# Tuning a nanobody against a CGNR zinc finger protein

The target was a zinc finger CGNR domain-containing protein from Actinomycetes, possibly just one domain of it.

Target sequence: MTEDMCFHSHVDRLTDAAVALVNALTPGHAGGHPFEAPSGMALADAIVEALRRPDYATRPSLQDARLIAVCAAQARTVFEALEAGDTETAVGTVNRMLVDSDVRPCLYPASGGGHGLYFRGPDGSFGRSWAAGIAAGLAMAVDGDLGGRLGVCSAPLCDRVYLDASRSAHRRFCSTRCQSRVNSAARRRRRAEFARRPG

Starting nanobody (VHH): EVQLVESGGGLVQPGGSLRLSCAASGFTFRGYVMAWFRQAPGKEREFVAESPTSSGTNYGASVVGRFTMSRDDSKNTVYLQMNSLRAEDTAVYYCAAQKPSSFPLGYQYWGQGTLVTVSS

Modelled complex:
Amino acid sequence: MTEDMCFHSHVDRLTDAAVALVNALTPGHAGGHPFEAPSGMALADAIVEALRRPDYATRPSLQDARLIAVCAAQARTVFEALEAGDTETAVGTVNRMLVDSDVRPCLYPASGGGHGLYFRGPDGSFGRSWAAGIAAGLAMAVDGDLGGRLGVCSAPLCDRVYLDASRSAHRRFCSTRCQSRVNSAARRRRRAEFARRPG
Amino acid sequence: EVQLVESGGGLVQPGGSLRLSCAASGFTFRGYVMAWFRQAPGKEREFVAESPTSSGTNYGASVVGRFTMSRDDSKNTVYLQMNSLRAEDTAVYYCAAQKPSSFPLGYQYWGQGTLVTVSS
Repeated sequence: MTEDMCFHSHVDRLTDAAVALVNALTPGHAGGHPFEAPSGMALADAIVEALRRPDYATRPSLQDARLIAVCAAQARTVFEALEAGDTETAVGTVNRMLVDSDVRPCLYPASGGGHGLYFRGPDGSFGRSWAAGIAAGLAMAVDGDLGGRLGVCSAPLCDRVYLDASRSAHRRFCSTRCQSRVNSAARRRRRAEFARRPG
Repeated sequence: EVQLVESGGGLVQPGGSLRLSCAASGFTFRGYVMAWFRQAPGKEREFVAESPTSSGTNYGASVVGRFTMSRDDSKNTVYLQMNSLRAEDTAVYYCAAQKPSSFPLGYQYWGQGTLVTVSS
């Protein structure tokens, strides 16, 4: 059940998309290994894979893909700033994203009655509409309860980002794989320390 | 394959009227958000009108009160009735479609466009 939650379900979906795009499109480290950002045709493919939704099956143009990559880099700055407790940088970056995307909030009739709040770009293109959606989603997340749940992986040699959906907001890793990697390294370190102890 | 084909463009005098059509094939029209956009020479493409899947029509501020969008889901066709035309309405008009989604509202399918020229 993904679309029938409370009014905050749009923020959750847009924030999840931002996480997926940052992790697929920005360079750094993932799971202990260098991660190179995709380029050219691989960039468009990475966007389709990251968004993995039936309603987004169409491949973006190279122009749209490049715009989305720029937005992913800006979104990474927001995650990094929030992780560092630098709210001023996070807010400034989100405000810049809102201006750059020329976001157009709209109320549309919803199935079942009433209206839903939607965000689009000014020219109807895939790229500008996603830029608007990411900017709006991050703005609402930073303004609301989700600001403290946006983070950067604490595992060594990993800088992938995450949204902590847990009740206690104690997530520190982008994945269970990175958590397992840290736990295994700590176990090996204790074994090595024990083996070196004087008898 | 999804295709959108616009027709009905042409030359018209200021104050005149013109009706555009957009025929869709390759999908069932019902269930899609349909829209019109336009692009004047040297300008960015701009929103004209959209018709969500269930009800209502939204219009761009520059055309509200003068343009009327309608759709006939049984014929997979949308229309744009343009009245009280002005020189500034001169543009290539594009039909667009997307499957409804919570986010974002990018239009996935676009037609080739039909030219509307408003001049005396």

The site spanned a strand surface (target Y108, P109, R120), a loop (D123, G124) and a neighbouring patch (R13, L14, R128, W130). The nanobody's CDR2 met the strands, its framework held the loop and reached R120 and R128, and CDR3 lay against R13, L14, G124 and W130.

All structures and binding outcomes here were computed, not measured. Numbering is sequential along each chain and follows no antibody scheme. Substitutions were always in the binder, and each round was compared with the baseline, the best design up to then.

## Round 1: Q108E

Binder Q108, in CDR3, only grazed target T58. With glutamate there, the design was far less likely to bind, by the model, and was dropped. No reliable complex emerged, so repulsion from nearby target D55 was only a possible explanation.

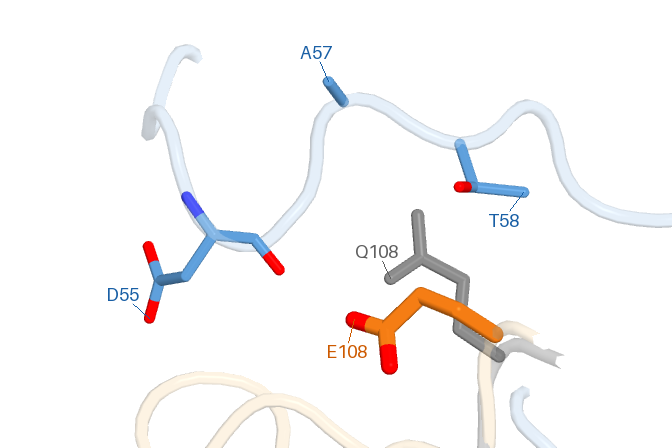
Q108E overlaid on the earlier pose near target D55, A57 and T58, with the old side chain gray, the new one orange and target residues blue. These views use one predicted model apiece and draw its polar contacts as dashes; the text goes by what most predictions agree on, which may be fewer bonds.

## Round 2: P52I

In CDR2, P52 rested against target P109. The model found the variant about as likely to bind as the baseline, so proline stayed. Isoleucine reached target Y108 as well as P109, but that extra hydrophobic contact brought no evident benefit.

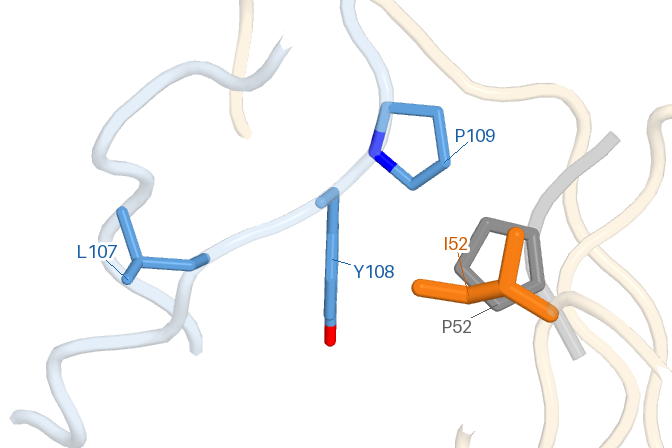
P52I beside target L107, Y108 and P109.

## Round 3: S55I+G56D+F103T

Binder S55 brushed target P109, G56 had no consistent partner, and F103 leaned on target R13 and L14. Predicted binding became much less likely, and the set was discarded. The variant could not be placed with confidence. Losing the aromatic ring may have cost packing, but either CDR2 substitution could also have been responsible.

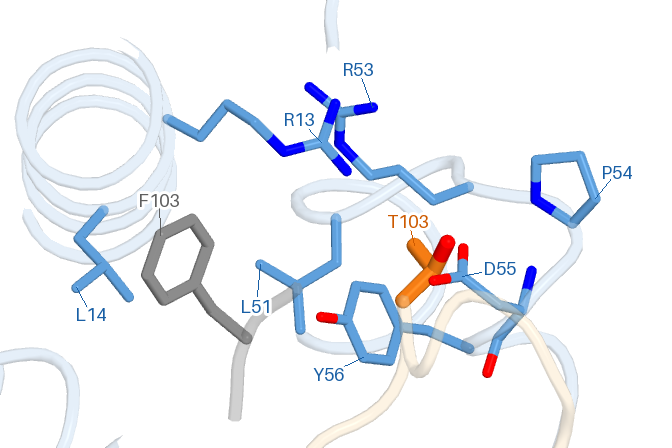
F103T overlaid on the earlier pose, with target residues including R13, L14, R53 and Y56.

## Round 4: S54W+P104R

S54 in CDR2 lightly touched target P109, while P104 in CDR3 sat against target W130. This pair left the nanobody far less likely to bind in the model, and the baseline stood. There was no dependable pose to inspect. A long, charged arginine may have fitted poorly where compact proline had been, or the bulky tryptophan may have crowded CDR2.

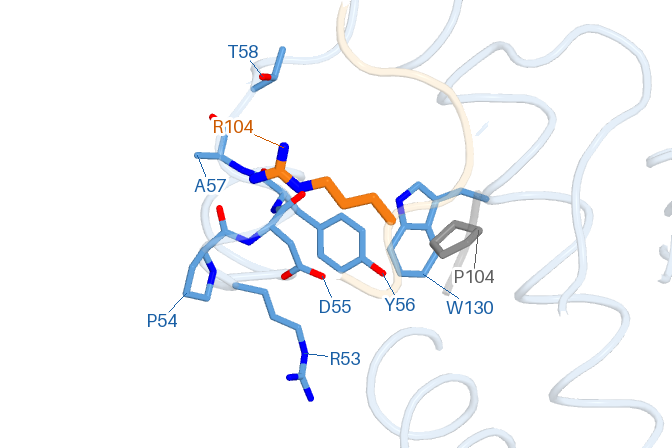
P104R overlaid on the earlier pose near target W130 and the R53 to T58 stretch.

## Round 5: S101P

Binder S101 skimmed target Y56 and Y118. The modelled likelihood of binding was essentially unchanged, and serine was kept. Proline settled against target Y118, as did binder F103. Binder E50 gained a salt bridge to target R120, and L105 a backbone hydrogen bond to target F119. A richer set of contacts did not by itself make a better design.

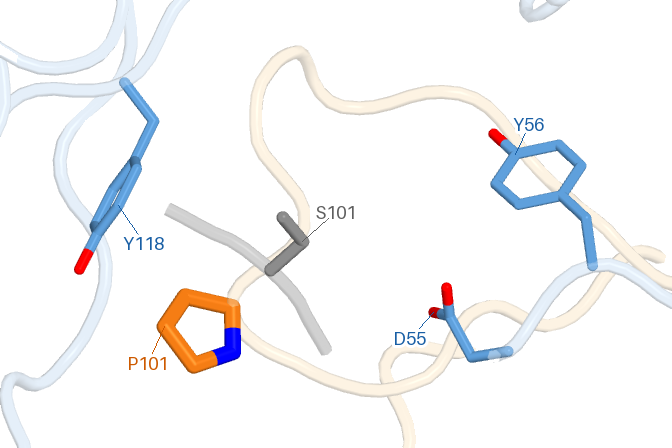
S101P next to target D55, Y56 and Y118.

## Round 6: F103H+Y109N

Binder F103 lay against target R13 and L14, and Y109 just reached target T58. By the model, the double variant was much less likely to bind, so it was set aside. It gave no trustworthy complex. Both rounds that made position 103 smaller and more polar had fared badly, suggesting a need for its hydrophobic ring, though neither tested that alone.

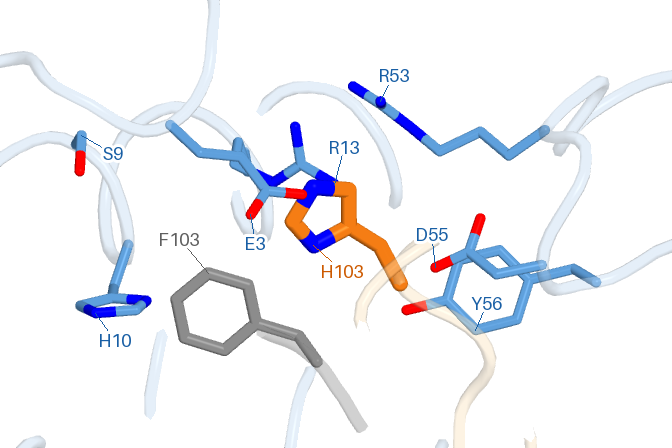
F103H overlaid on the earlier pose, with target residues including H10, R13, R53 and Y56.

## Round 7: G56F

G56 in CDR2 made no lasting contact with the target. Phenylalanine made the design more likely to bind, by the model, and entered the baseline.

The new ring had no steady partner either. Elsewhere, binder F47 gained a backbone hydrogen bond with target P122, T53 met target P109, and E50 traded packing against target Y108 for a salt bridge to R120. Replacing a flexible glycine may have steadied CDR2, an indirect effect that the contacts could not confirm.

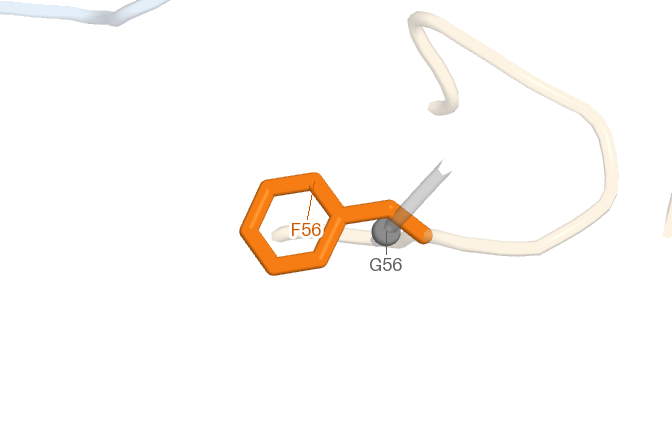
G56F with the old binder overlaid on the new pose and no target residue close enough to draw.

## Round 8: R30S+P52I

R30 in CDR1 had no regular target contact, and P52 now only brushed target Y108 and P109. The model judged this variant less likely to bind, and neither substitution was kept.

Binder I52 pressed against target Y108 and R120 in a shifted pose. Despite some new packing elsewhere, the framework lost F37's contact with target G124, E44's salt bridge to R128 and R45's hydrogen bond to the D123 backbone. Those losses probably outweighed the gains, though the share due to R30S was unknown.

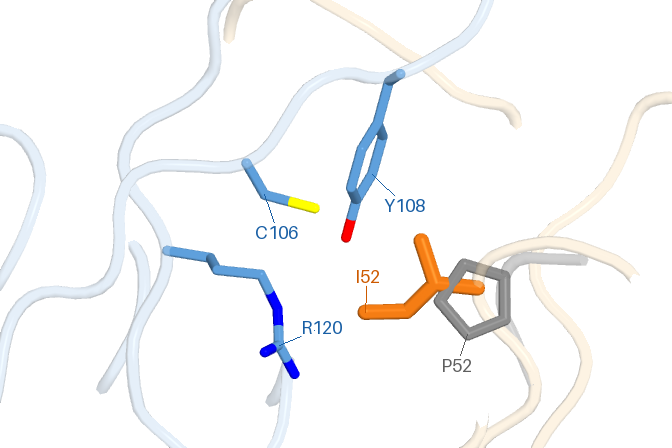
P52I near target C106, Y108 and R120, with the old binder overlaid on the new pose.

## Round 9: S101E

In this baseline, binder S101 sat at the fringe of target R53, D55 and Y118. Binding was far less likely with glutamate, according to the model, so serine remained. No convincing pose was found. Since proline had been tolerated earlier, the trouble may have been added length or a negative charge near target D55.

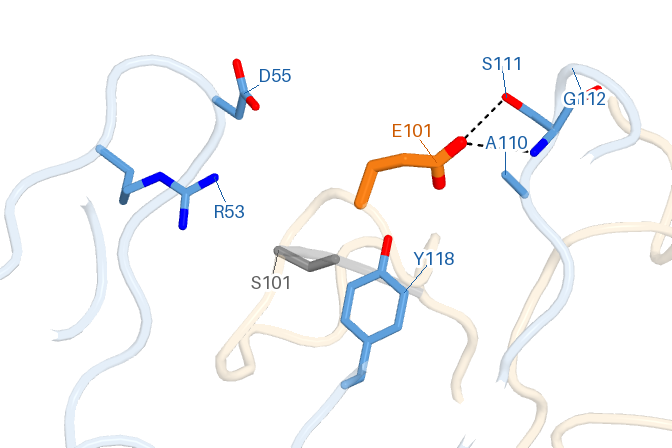
S101E with target residues including R53, D55 and Y118.

## Round 10: V33F+P104L+Y107T

Binder V33 touched target Y108, and P104 nestled among target L14, S129, W130 and G133. Binder Y107 lay against target G124 and shared a backbone hydrogen bond with it. Together the substitutions made predicted binding much less likely, and all were dropped.

F33 and T107 kept their predecessors' partners, but L104 left the helical pocket for target Y56. Binder S102 also lost hydrogen bonds to target H10 and R13, and F103 came away from target W130. A disturbed CDR3 was a plausible cause, with no single substitution clearly to blame.

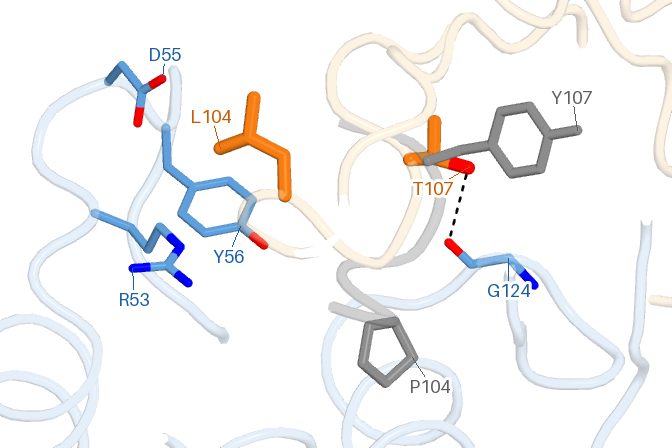
P104L+Y107T near target R53, D55, Y56 and G124, with the old binder overlaid on the new pose.

## Round 11: S55G

Binder S55 had no stable target partner in the baseline. The glycine variant came out far less likely to bind in the model and was rejected. It could not be positioned reliably, and no direct contact explained the drop. Glycine may have made CDR2 too flexible.

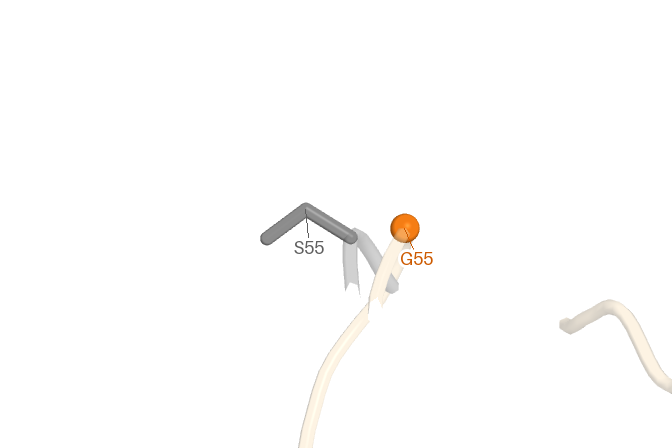
S55G overlaid on the earlier pose, with no target residue near enough to draw.

## Round 12: P52F+P104Y

Binder P52 made glancing contact with target Y108 and P109, while P104 occupied the pocket of target L14, S129, W130 and G133. The model rated the pair more likely to bind, and both joined G56F in the baseline.

The pose shifted, with binder F52 spreading across target F7, Y108, P109 and Y118, and Y104 lying against target R53 and Y56. Binder F56 now reached target Y108, P109 and H115. This broader aromatic packing apparently made up for losing binder T53's contact with target P109 and S102's hydrogen bonds to H10 and R13.

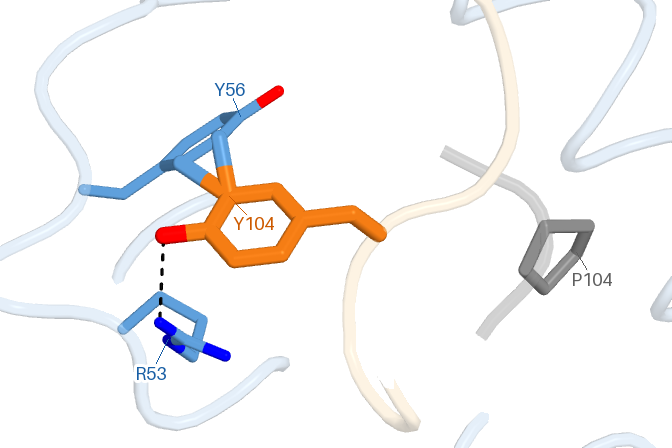
P104Y beside target R53 and Y56, with the old binder overlaid on the new pose.

## Round 13: Y104P

Binder Y104 had been resting on target R53 and Y56. Restoring proline made the design far less likely to bind, by the model, so tyrosine stayed. Proline contacted target S129 and W130, with a backbone hydrogen bond to the latter, but the nanobody adopted a different pose. P52F had therefore not delivered the previous gain alone, and it seemed to depend on Y104.

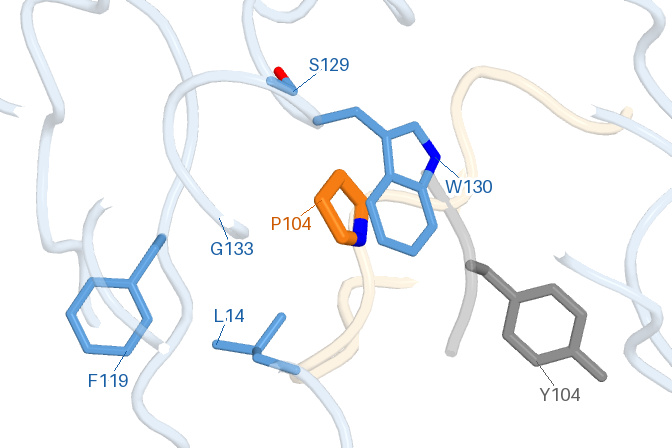
Y104P among target L14, F119, S129, W130 and G133, with the old binder overlaid on the new pose.

## Round 14: F52I

Binder F52 covered target F7, Y108, P109 and Y118. With isoleucine, modelled binding was much less likely, and phenylalanine was retained. I52 held only target Y108, the pose moved, and binder F56 lost its packing. The broad ring probably supported an arrangement that a branched aliphatic side chain could not, consistent with isoleucine's lack of benefit earlier.

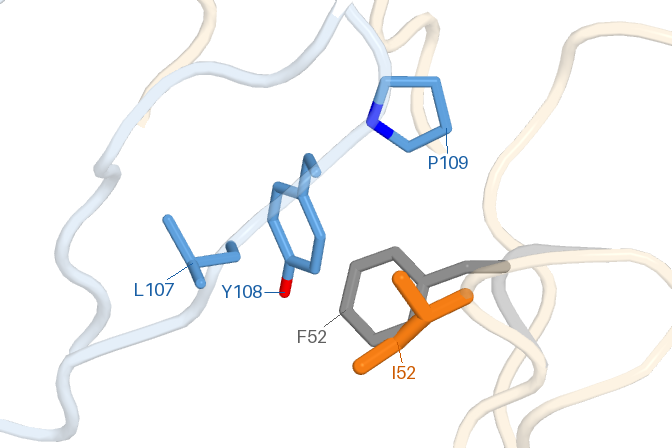
F52I near target L107, Y108 and P109, with the old binder overlaid on the new pose.

## Round 15: Q108E

Binder Q108 still made only marginal contact with target T58. The variant was less likely to bind in the model's estimate, leaving the baseline unchanged. E108 formed a hydrogen bond to the target A57 backbone, while binder F103 lost contact with target R53. Glutamate had now hurt in both backgrounds, perhaps because its charge suited the loop around target D55 poorly.

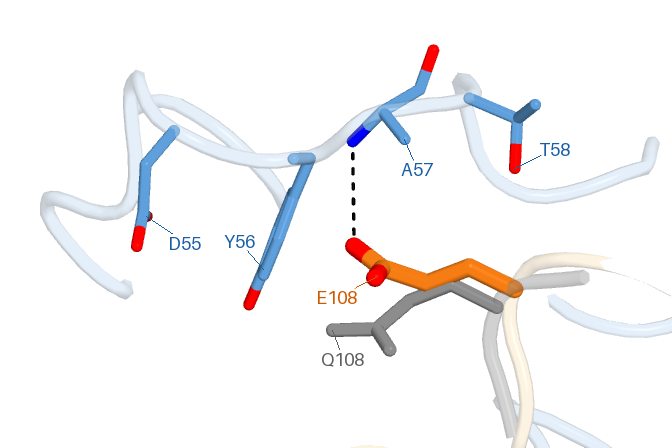
Q108E alongside target D55, Y56, A57 and T58.

## Round 16: S102T+L105A+Y107M

Binder S102 grazed target C6, H8 and R13, and L105 leaned on target S129 and W130. Binder Y107 held target G124 through packing and a backbone hydrogen bond. By the model, this combination was more likely to bind, and it became the baseline.

In a shifted pose, T102 met target Y56, A105 touched Y56 and F126, and M107 kept the backbone bond. The binder S101 backbone gained a hydrogen bond to target R53, and binder E50 and F103 packed against target Y108. Meanwhile F52 released target Y108 and Y118, and F103 left R53. The smaller alanine may have let CDR3 reseat, but none of these substitutions was tested alone.

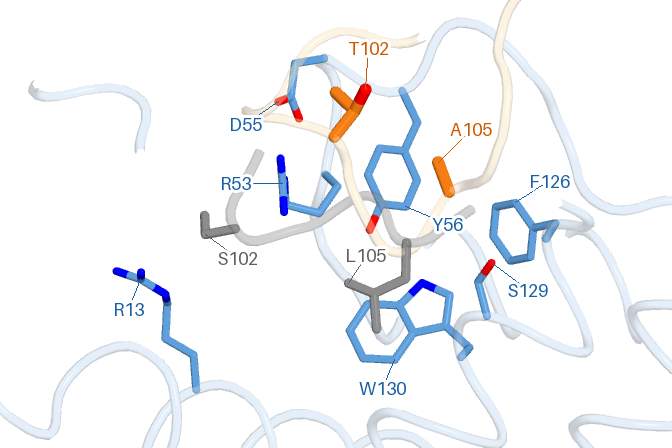
S102T+L105A with target residues including Y56, F126, S129 and W130, the old binder overlaid on the new pose.

## The resulting design and the target's preferences

The best design carried P52F+G56F+S102T+P104Y+L105A+Y107M. By the model, it was far more likely to bind than the starting nanobody, and its interface was predicted with confidence.

Final sequence: EVQLVESGGGLVQPGGSLRLSCAASGFTFRGYVMAWFRQAPGKEREFVAESFTSSFTNYGASVVGRFTMSRDDSKNTVYLQMNSLRAEDTAVYYCAAQKPSTFYAGMQYWGQGTLVTVSS

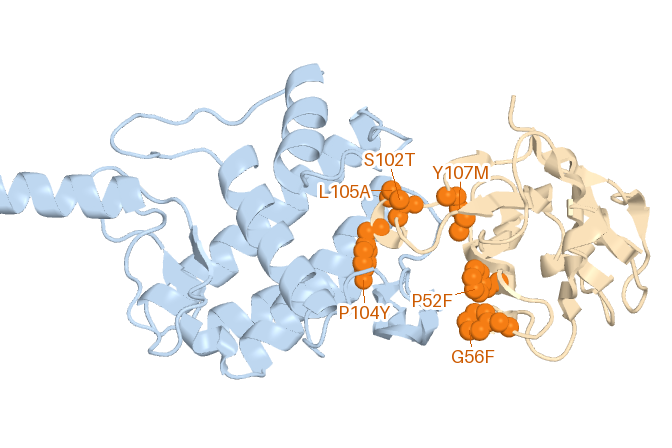
The whole final complex, with the target pale blue, the binder pale orange and side chains that differ from the start as orange spheres.

The predictions favored aromatic side chains over the target's strands: binder F52 on P109, F56 on P109 and H115, and F103 across C106, Y108 and Y118 to R120. They also favored tyrosine at binder position 104. It ended up in the helical pocket of target H10, L14, W130 and G133, combining ring packing with hydrogen bonds to H10, W130 and the F119 backbone. Small residues at binder 102 and 105 suited target Y56, at least in combination, while position 107 bonded to target G124 through its backbone with each side chain tried.

The favored pose also kept the framework's hold, with binder F37, R45, F47 and W110 along the target P122 to G124 loop, and acidic E44 and E50 paired with target R128 and R120. The predictions disfavored glutamate at binder 101 or 108, glycine at 55, and isoleucine at 52 or proline at 104 once the aromatic pair was in place. On weaker evidence, they also argued against smaller polar residues at 103 and against new packing gained at the expense of the framework contacts.